The site on this DUF3224 domain-containing protein poses a problem of mixed chemistry. Its strands carry aromatic and aliphatic side chains interspersed with charged ones, while the adjoining loops, rich in glycine and proline, offer exposed backbone. A binder has to cover the nonpolar surface without stranding the polar groups around it.

Target sequence: MSTAEGTFDIDRWDDETYLDADGIKLGHVSVAKNFRGGLSGVSTARLLTAGGPVPTSAAYVAIERFVGAVDGVEGSFVLQHSAVMAGGSGDMSVRVVPDSGTGKLAGISGTLRIDKAADGTHSYRLEYEV

The starting design is a 90-residue minibinder: MGDFSYEEAKEIKKLIFYFGRGQAFGAQSSVSVSDLYDELVEKFPGKEKALKRVLKKMKEASEDQKGFAKAILETLDKLDKRIEELEKKQ

The two are predicted to dock like this:
């Protein structure tokens, strides 16, 4: 088990609401990120989001494709996200999709943890095997 | 909240609501309380002190996710009460 950690920035956040009824908003978001550190490269993600009248209660699922290097090893892989949040806490799962690795990352597996600091800085920790 | 008109309070509430929703998406959002303040000051020039008061508890609580969520909801509640007061005017 190896660890890659660092930070990322969000370059693009394009959201669309596809249902807005009874205080419920369902949406689709396209996200672009730049990773620095153990992951060095870029990603794109598509989120499906749900929120209601309590803004701190929300959920999303996502598919995210990373292209770049993991500790200097080049390739790409796909992450799947699932999250349900309420009151500043909740569950988040971010996992490498099996057999999604390409190039020298073929066979990569693992889980990702993402944290956000108060200043908006995103950090991550990928626990992985290739 | 008496520093803001009906239309201003509604717009401020809308922006804080979207900010709170972004925080519920957790690590997918990069917007900080400072970014929110900068946006609000740009939209409401000359109201810097009033906006700092509105966001004070959110800024103070930003290091604790549960406290932060509570501060956001309390801020929205105060704005809702102000909006309701202004709606009752004839």
């Amino acid at each position: 088990m190896s660890t890659a950690e660092g930070t990322f920035d969000i370059d693009r956040w394009d959201d669309e609401t596809y249902l807005d009824a009874d205080g419920i908003k369902l949406g689709h978001v396209s996200v672009a990120k730049n990773f620095r550190g153990g992951l060095s490269g870029v990603s794109t993600a598509r989120l499906l989001t749900a929120g209601g009248p309590v803004p701190t209660s929300a959920a999303y699922v996502a598919i995210e494709r990373f292209v770049g290097a993991v500790d200097g090893v080049e390739g790409s892989f796909v992450l799947q996200h699932s999250a349900v949040m309420a009151g500043g806490s909740g569950d988040m799962s971010v996992r490498v999709v099996p057999d999604s690795g390409t190039g020298k990352l073929a066979g990569i597996s693992g889980t990702l943890r993402i944290d956000k600091a108060a200043d908006g800085t995103h950090s991550y920790r990928l626990e992985y095997e290739v | 909240m008496g520093d803001f008109s009906y239309e201003e309070a509604k717009e401020i509430k809308k922006l804080i609501f979207y900010f709170g929703r972004g925080q519920a998406f957790g690590a997918q959002s990069s917007v900080s309380v400072s970014d929110l303040y900068d946006e609000l000051v740009e939209k409401f020039p000359g109201k810097e002190k009033a906006l700092k008061r509105v966001l004070k508890k959110m800024k103070e609580a930003s290091e604790d996710q549960k406290g932060f969520a509570k501060a956001i909801l309390e801020t929205l509640d105060k704005l809702d009460k102000r909006i309701e007061e202004l709606e009752k005017k004839q």

All structures here are computed, and each effect on binding is a judgement of a modelled interface rather than a measurement. Every variant is built on and compared with the template, the best design up to that point. Swaps always refer to binder residues.

## Variant 1: Gln23Pro

With Gln23Pro, predicted affinity falls. Gln23, in the binder's first helix, hydrogen-bonds to target Lys116, whereas the proline variant cannot be placed reliably on the target. Proline removes both the polar side chain and the backbone NH, so the cost could come from the lost bond, a distorted helix or both.

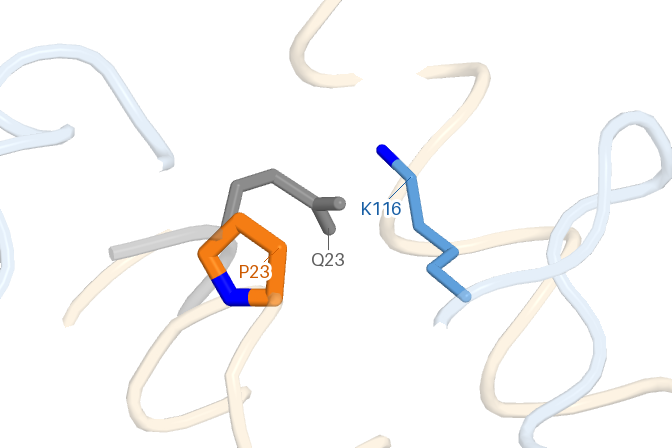
Gln23Pro beside target Lys116, with the old side chain in gray, the new one in orange and target residues in blue. These views use one predicted model apiece and draw its polar contacts as dashes; the text follows the consensus of the predictions, so the two can differ.

## Variant 2: Leu76Ala

Leu76Ala ranks lower. From the fourth helix, Leu76 rests against target Pro55; with alanine, the binding mode becomes uncertain. A methyl group is probably too short to cover the proline ring.

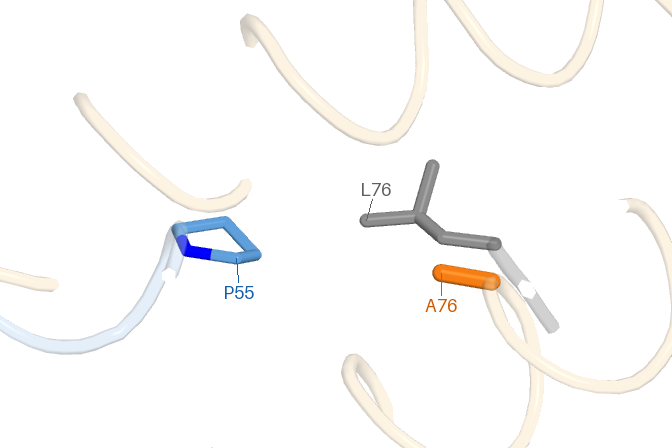
Leu76Ala near target Pro55.

## Variant 3: Arg21Met + Phe25Met + Glu63Ala

The modelled interaction gets weaker with Arg21Met + Phe25Met + Glu63Ala. In the template, Arg21 hydrogen-bonds to the backbone of target Gly52 and lies against Gly51 and the like-charged Lys25. The binder's Phe25 sits on target Trp13, Thr49 and Ala58, while its Glu63 only grazes Ala118. The variant has no dependable pose. The methionines give up a hydrogen-bond donor and an aromatic ring, but no single swap can be blamed.

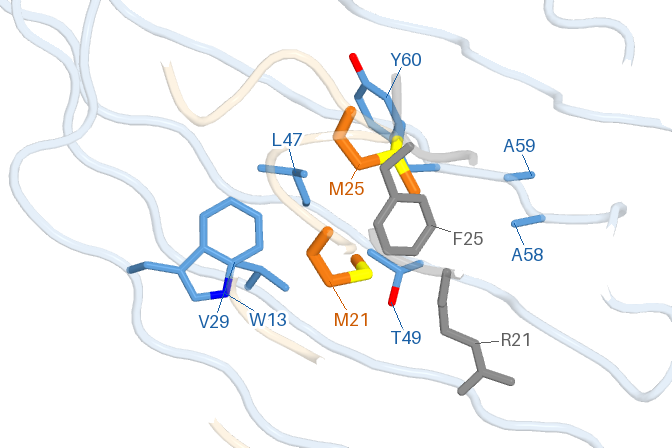
The Arg21Met and Phe25Met swaps, with target residues including Trp13, Thr49, Ala58 and Tyr60.

## Variant 4: Ser30Asp

Ser30Asp lowers predicted affinity. Ser30, in the loop after the first helix, only brushes target Ile10, Lys116, Gly120 and His122. Aspartate might seem a good partner for that lysine, yet the complex is no longer modelled with confidence. Such faint contacts do not explain the loss.

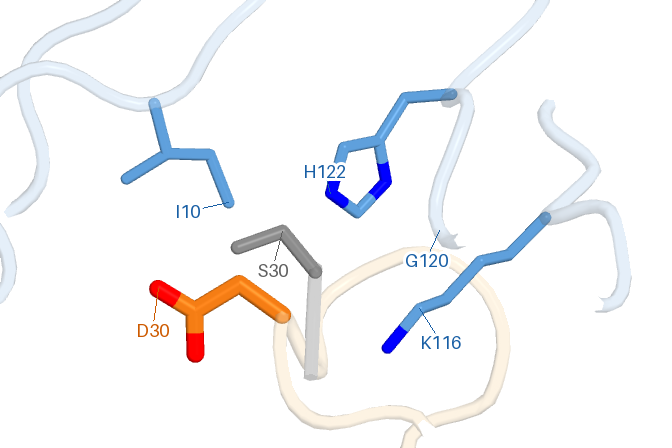
Ser30Asp with target Ile10, Lys116, Gly120 and His122.

## Variant 5: Gln28His

Predicted affinity rises with Gln28His, which becomes the template. In the same loop, Gln28 lies against target Trp13, Leu47 and Tyr60 and hydrogen-bonds to Lys33. Histidine keeps that packing and bonds to Tyr60 instead. A flat ring plausibly suits these largely nonpolar neighbours better than a flexible amide. Binder Arg21 also gains packing against target Pro55 and hydrogen bonds to the backbone of Val54 and Pro55, so the benefit may not all be local.

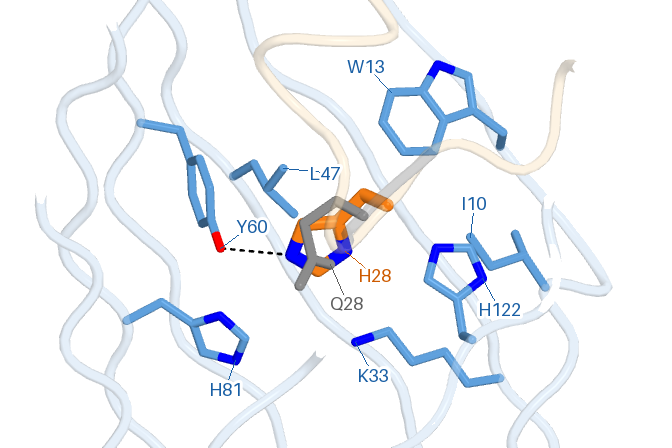
Gln28His among target residues including Trp13, Lys33, Leu47 and Tyr60.

## Variant 6: Ala24Ile

Ala24Ile makes the modelled interaction much weaker. Ala24 sits in the first helix directly against target Thr56, and isoleucine leaves no convincing docked arrangement. The likely reason is that a bulky, branched side chain cannot fit where the helix approaches the target loop so closely.

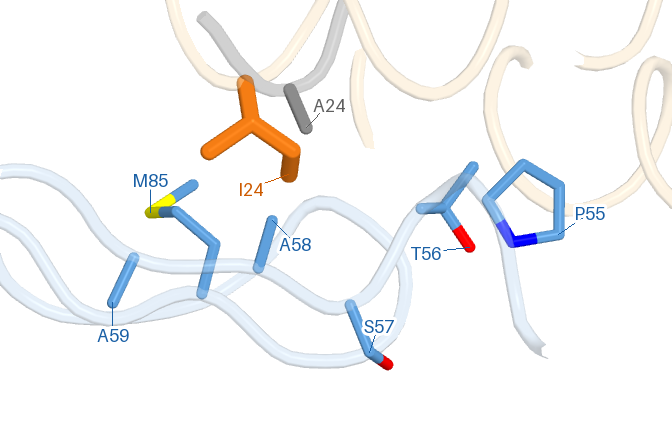
Ala24Ile beside the target stretch from Pro55 to Ala59, and Met85.

## Variant 7: Phe17Tyr + Ser30Leu + Glu63Ser

Phe17Tyr + Ser30Leu + Glu63Ser ranks lower. Phe17, in the first helix, covers target Pro53 and Pro55. Tyrosine keeps Pro55 but trades Pro53 for Lys25 and hydrogen-bonds to the Gly52 backbone. Meanwhile binder Arg21 loses its bonds to the target's Gly52 and Val54 backbone, picking up one to that of Lys25. Leu30 merely skims target Lys116, and Ser63 has no lasting contact. The tyrosine may be competing with the arginine, though the swaps cannot be separated.

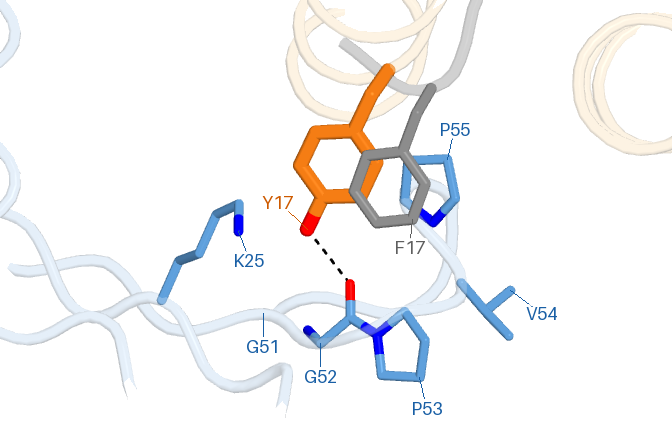
Phe17Tyr with target Lys25 and the stretch from Gly51 to Pro55.

## Variant 8: Lys66His

Predicted affinity decreases with Lys66His. Lys66, in the fourth helix, is at the fringe of target Gly87 and Ser89, and histidine retains only a slight touch on Gly87. Elsewhere, binder Gln65 and Ile72 come away from target Gly88 and Thr56, and the backbone of binder Ala27 loses its bond to target His122. This suggests a small shift in how the binder sits.

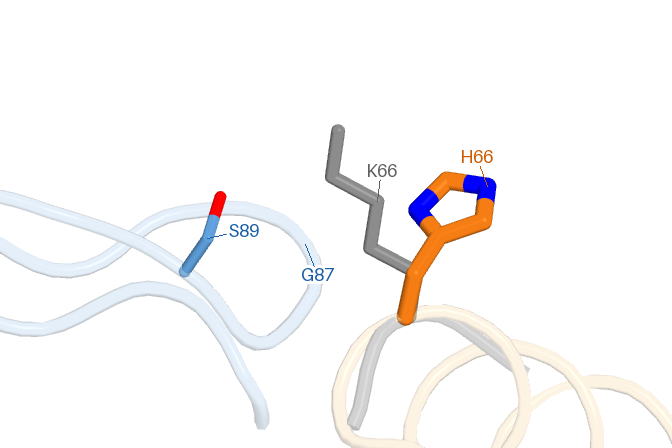
Lys66His near target Gly87 and Ser89.

## Variant 9: Ser62Phe

Ser62Phe leaves predicted affinity essentially unchanged, and the template stays. Serine and phenylalanine alike make only glancing contact with target Ala118 from the third helix, so the ring apparently finds nothing to fill. Binder His28 gains contacts while some hydrogen bonds from its loop disappear, with no net benefit.

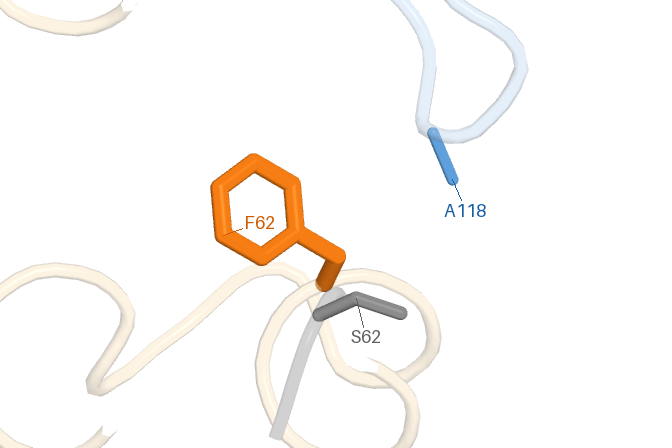
Ser62Phe near target Ala118.

## Variant 10: Phe17Leu

Predicted affinity falls sharply with Phe17Leu. The contacts with target Pro53 and Pro55 give way to a complex with no well-defined pose. Proline rings stack well on aromatic faces, and leucine, though hydrophobic, offers no such face. That is probably what this position needs.

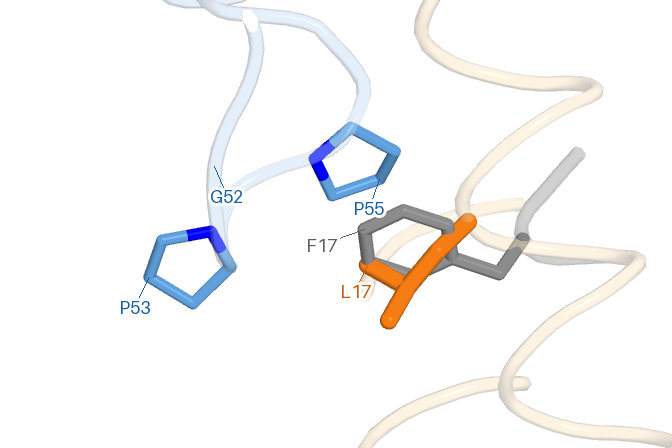
Phe17Leu with target Gly52, Pro53 and Pro55.

## Variant 11: Arg21Leu

Arg21Leu ranks far lower. In this template, Arg21 lies along target Gly51, Pro55 and Ala58 and hydrogen-bonds to the backbone of Gly52, Val54, Pro55 and Ser57. With leucine, the binder cannot be positioned with confidence. Arginine's long reach and guanidinium donors appear to suit the loop's exposed carbonyls, which neither leucine nor the earlier methionine can satisfy.

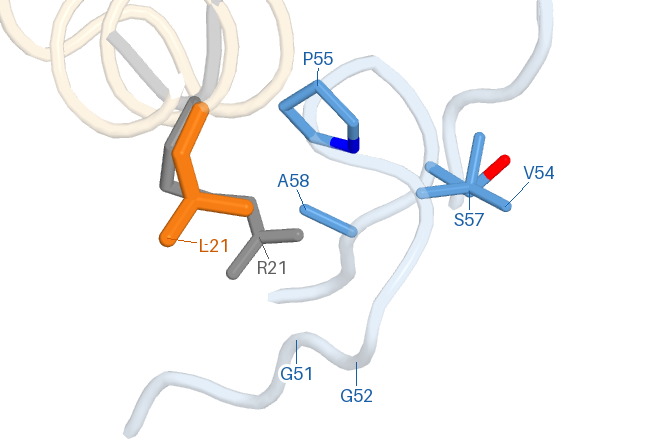
Arg21Leu, with the variant laid onto the earlier design's pose, beside target Gly51, Gly52, Val54, Pro55, Ser57 and Ala58.

## Variant 12: Gln65Gly

Gln65Gly ranks about level with the template and is not kept. Gln65, in the fourth helix, leans on target Gly88, while glycine makes no persistent contact. With modest gains and losses around the binder's loop, the glutamine's packing seems to be worth little.

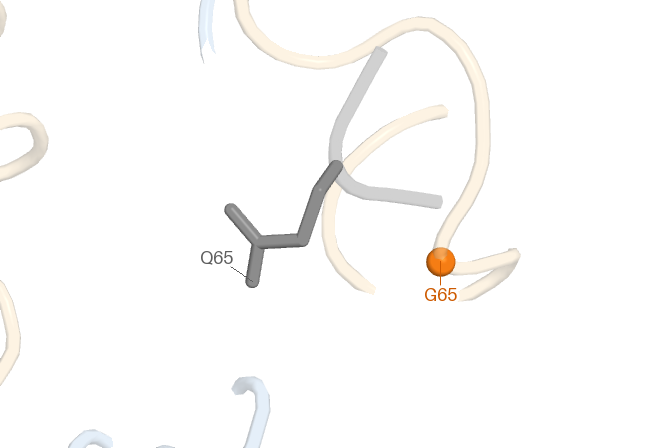
Gln65Gly, with the old binder laid onto the new pose and no target residue close enough to draw.

## Variant 13: His28Phe + Val31Glu + Gln65Lys

The modelled interaction gets much stronger with His28Phe + Val31Glu + Gln65Lys, and all three swaps enter the template. Phe28 gives up histidine's contact with target Trp13 and its hydrogen bond to Tyr60. It keeps the packing on Leu47 and Tyr60 and extends to target Val31, Lys33, Ala62 and His81, as though settling further into a pocket.

Lys65 forms a salt bridge with target Asp115, which glutamine cannot do. In the binder's loop, Glu31 keeps valine's backbone hydrogen bond to target Lys116. The gain comes despite some lost contacts from binder Ala27 and Ser29. Fuller burial and the new charge pair are both plausible causes, but neither is tested alone.

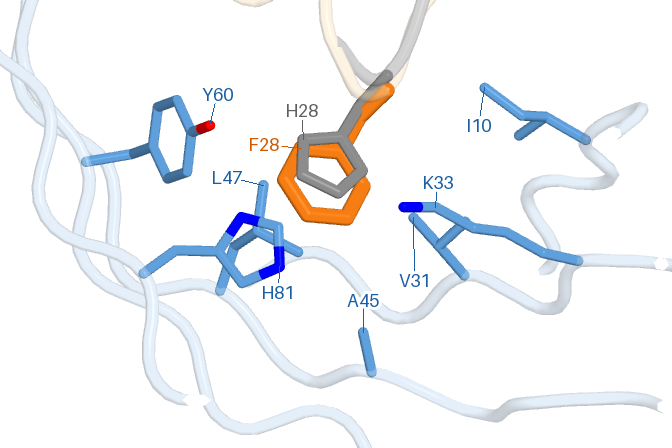
His28Phe among target residues including Val31, Lys33, Leu47, Tyr60 and His81.

## Variant 14: Gln23Trp

Gln23Trp decreases predicted affinity. Tryptophan exchanges the hydrogen bond to target Lys116 for packing against Thr56 and Gly88. The binder's loop rearranges too: Ala27 moves from target Ile114 to Trp13, and Phe28 loses target Val31 and Lys33. Since proline also ranks lower here, the glutamine's bond may matter, although each replacement could disturb the fit in its own way.

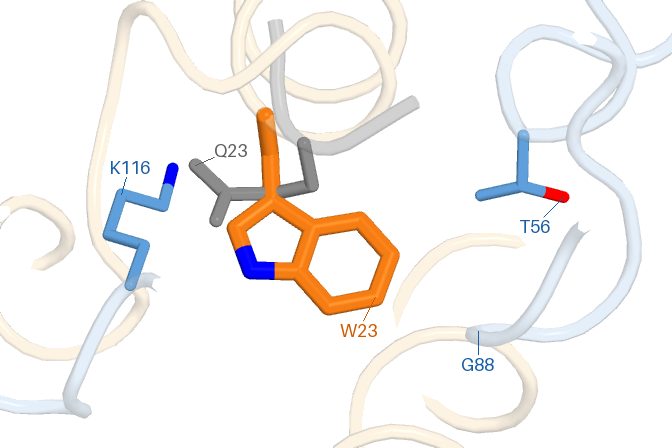
Gln23Trp with target Thr56, Gly88 and Lys116.

## Variant 15: Lys14Asp

Lys14Asp makes no appreciable difference to the modelled interaction, so the template is retained. Neither side chain at this first-helix position engages the target consistently, which is probably why a charge reversal is tolerated.

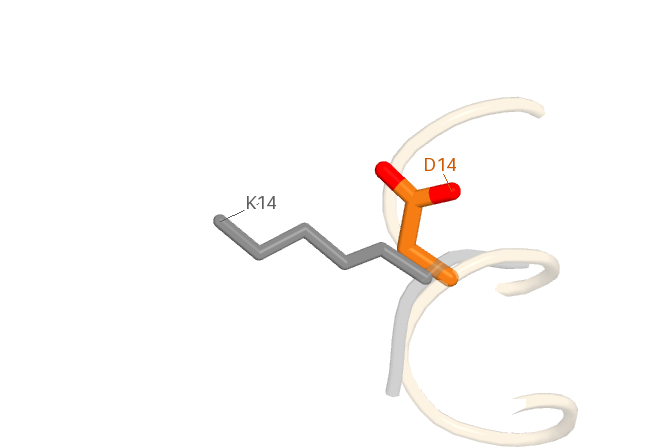
Lys14Asp, with no target residue near enough to be drawn.

## Variant 16: Phe25Leu

With Phe25Leu, the design ranks lower. Leucine touches the same target residues as phenylalanine: Thr49, Ala58 and Tyr60. However, binder Arg21 loses its hold on target Val54 and Pro55 and moves against the like-charged target Lys25. The aromatic ring, one helical turn from the arginine, may help keep it in place as well as covering the strands.

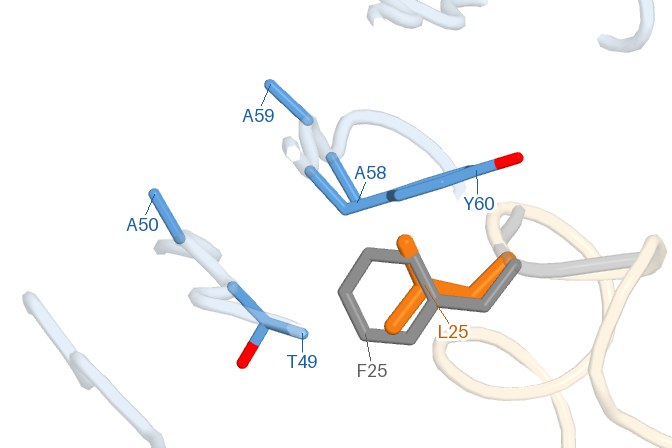
Phe25Leu with target residues including Thr49, Ala58 and Tyr60.

## Variant 17: Gly22Leu

Predicted affinity increases with Gly22Leu, and the swap is carried forward. Gly22, in the first helix, has no regular contact with the target, whereas leucine reaches target Trp13. It probably covers indole surface that the template leaves open, and it may also steady the helix, since leucine favors that conformation far more than glycine does.

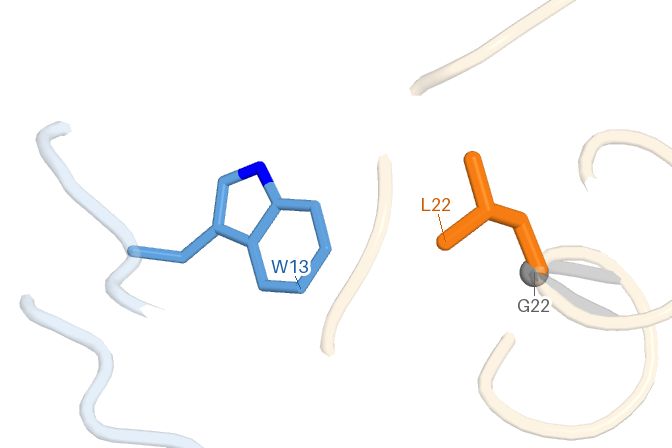
Gly22Leu beside target Trp13.

## What this target wants

The best design is variant 17, which ranks far above the start and has a confidently modelled interface. It differs from the starting sequence by Gly22Leu + Gln28Phe + Val31Glu + Gln65Lys.

Final sequence: MGDFSYEEAKEIKKLIFYFGRLQAFGAFSSESVSDLYDELVEKFPGKEKALKRVLKKMKEASEDKKGFAKAILETLDKLDKRIEELEKKQ

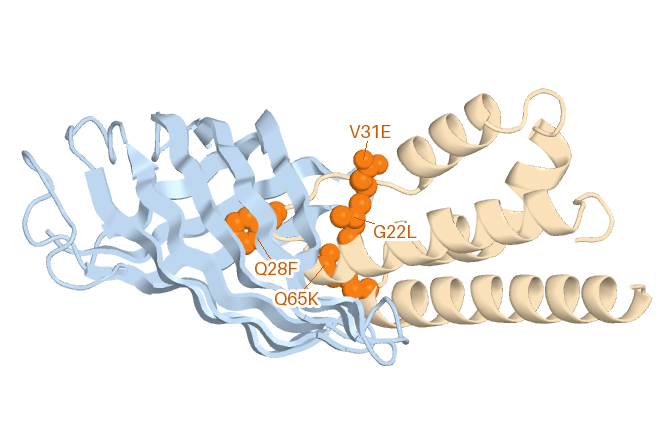
The whole final complex, with the target in pale blue, the binder in pale orange and the side chains that differ from the start as orange spheres.

Against the target loop around Pro55, the predictions favor an aromatic ring at binder position 17, arginine at 21 to bond with the backbone, a small residue at 24 and a hydrophobe of leucine's reach at 76. Over the strands they favor leucine at 22 against target Trp13, phenylalanine at 25, and a ring at 28 against target Leu47 and Tyr60. The best design has phenylalanine there, though it arrives with other swaps.

On the polar side, the models favor Gln23 and the backbone of binder residues 29 and 31 as partners for target Lys116. Lys65 pairs with target Asp115, but its separate worth, like that of Glu31, is unknown. Positions 14 and 62 are indifferent to the swaps tried.

The predictions argue against bulk at 24, leucine in place of Phe17, Arg21 or Phe25, a shortened side chain at 76, and proline or tryptophan at 23. Aspartate at 30 and histidine at 66 are also disfavored, so even lightly touching positions need care.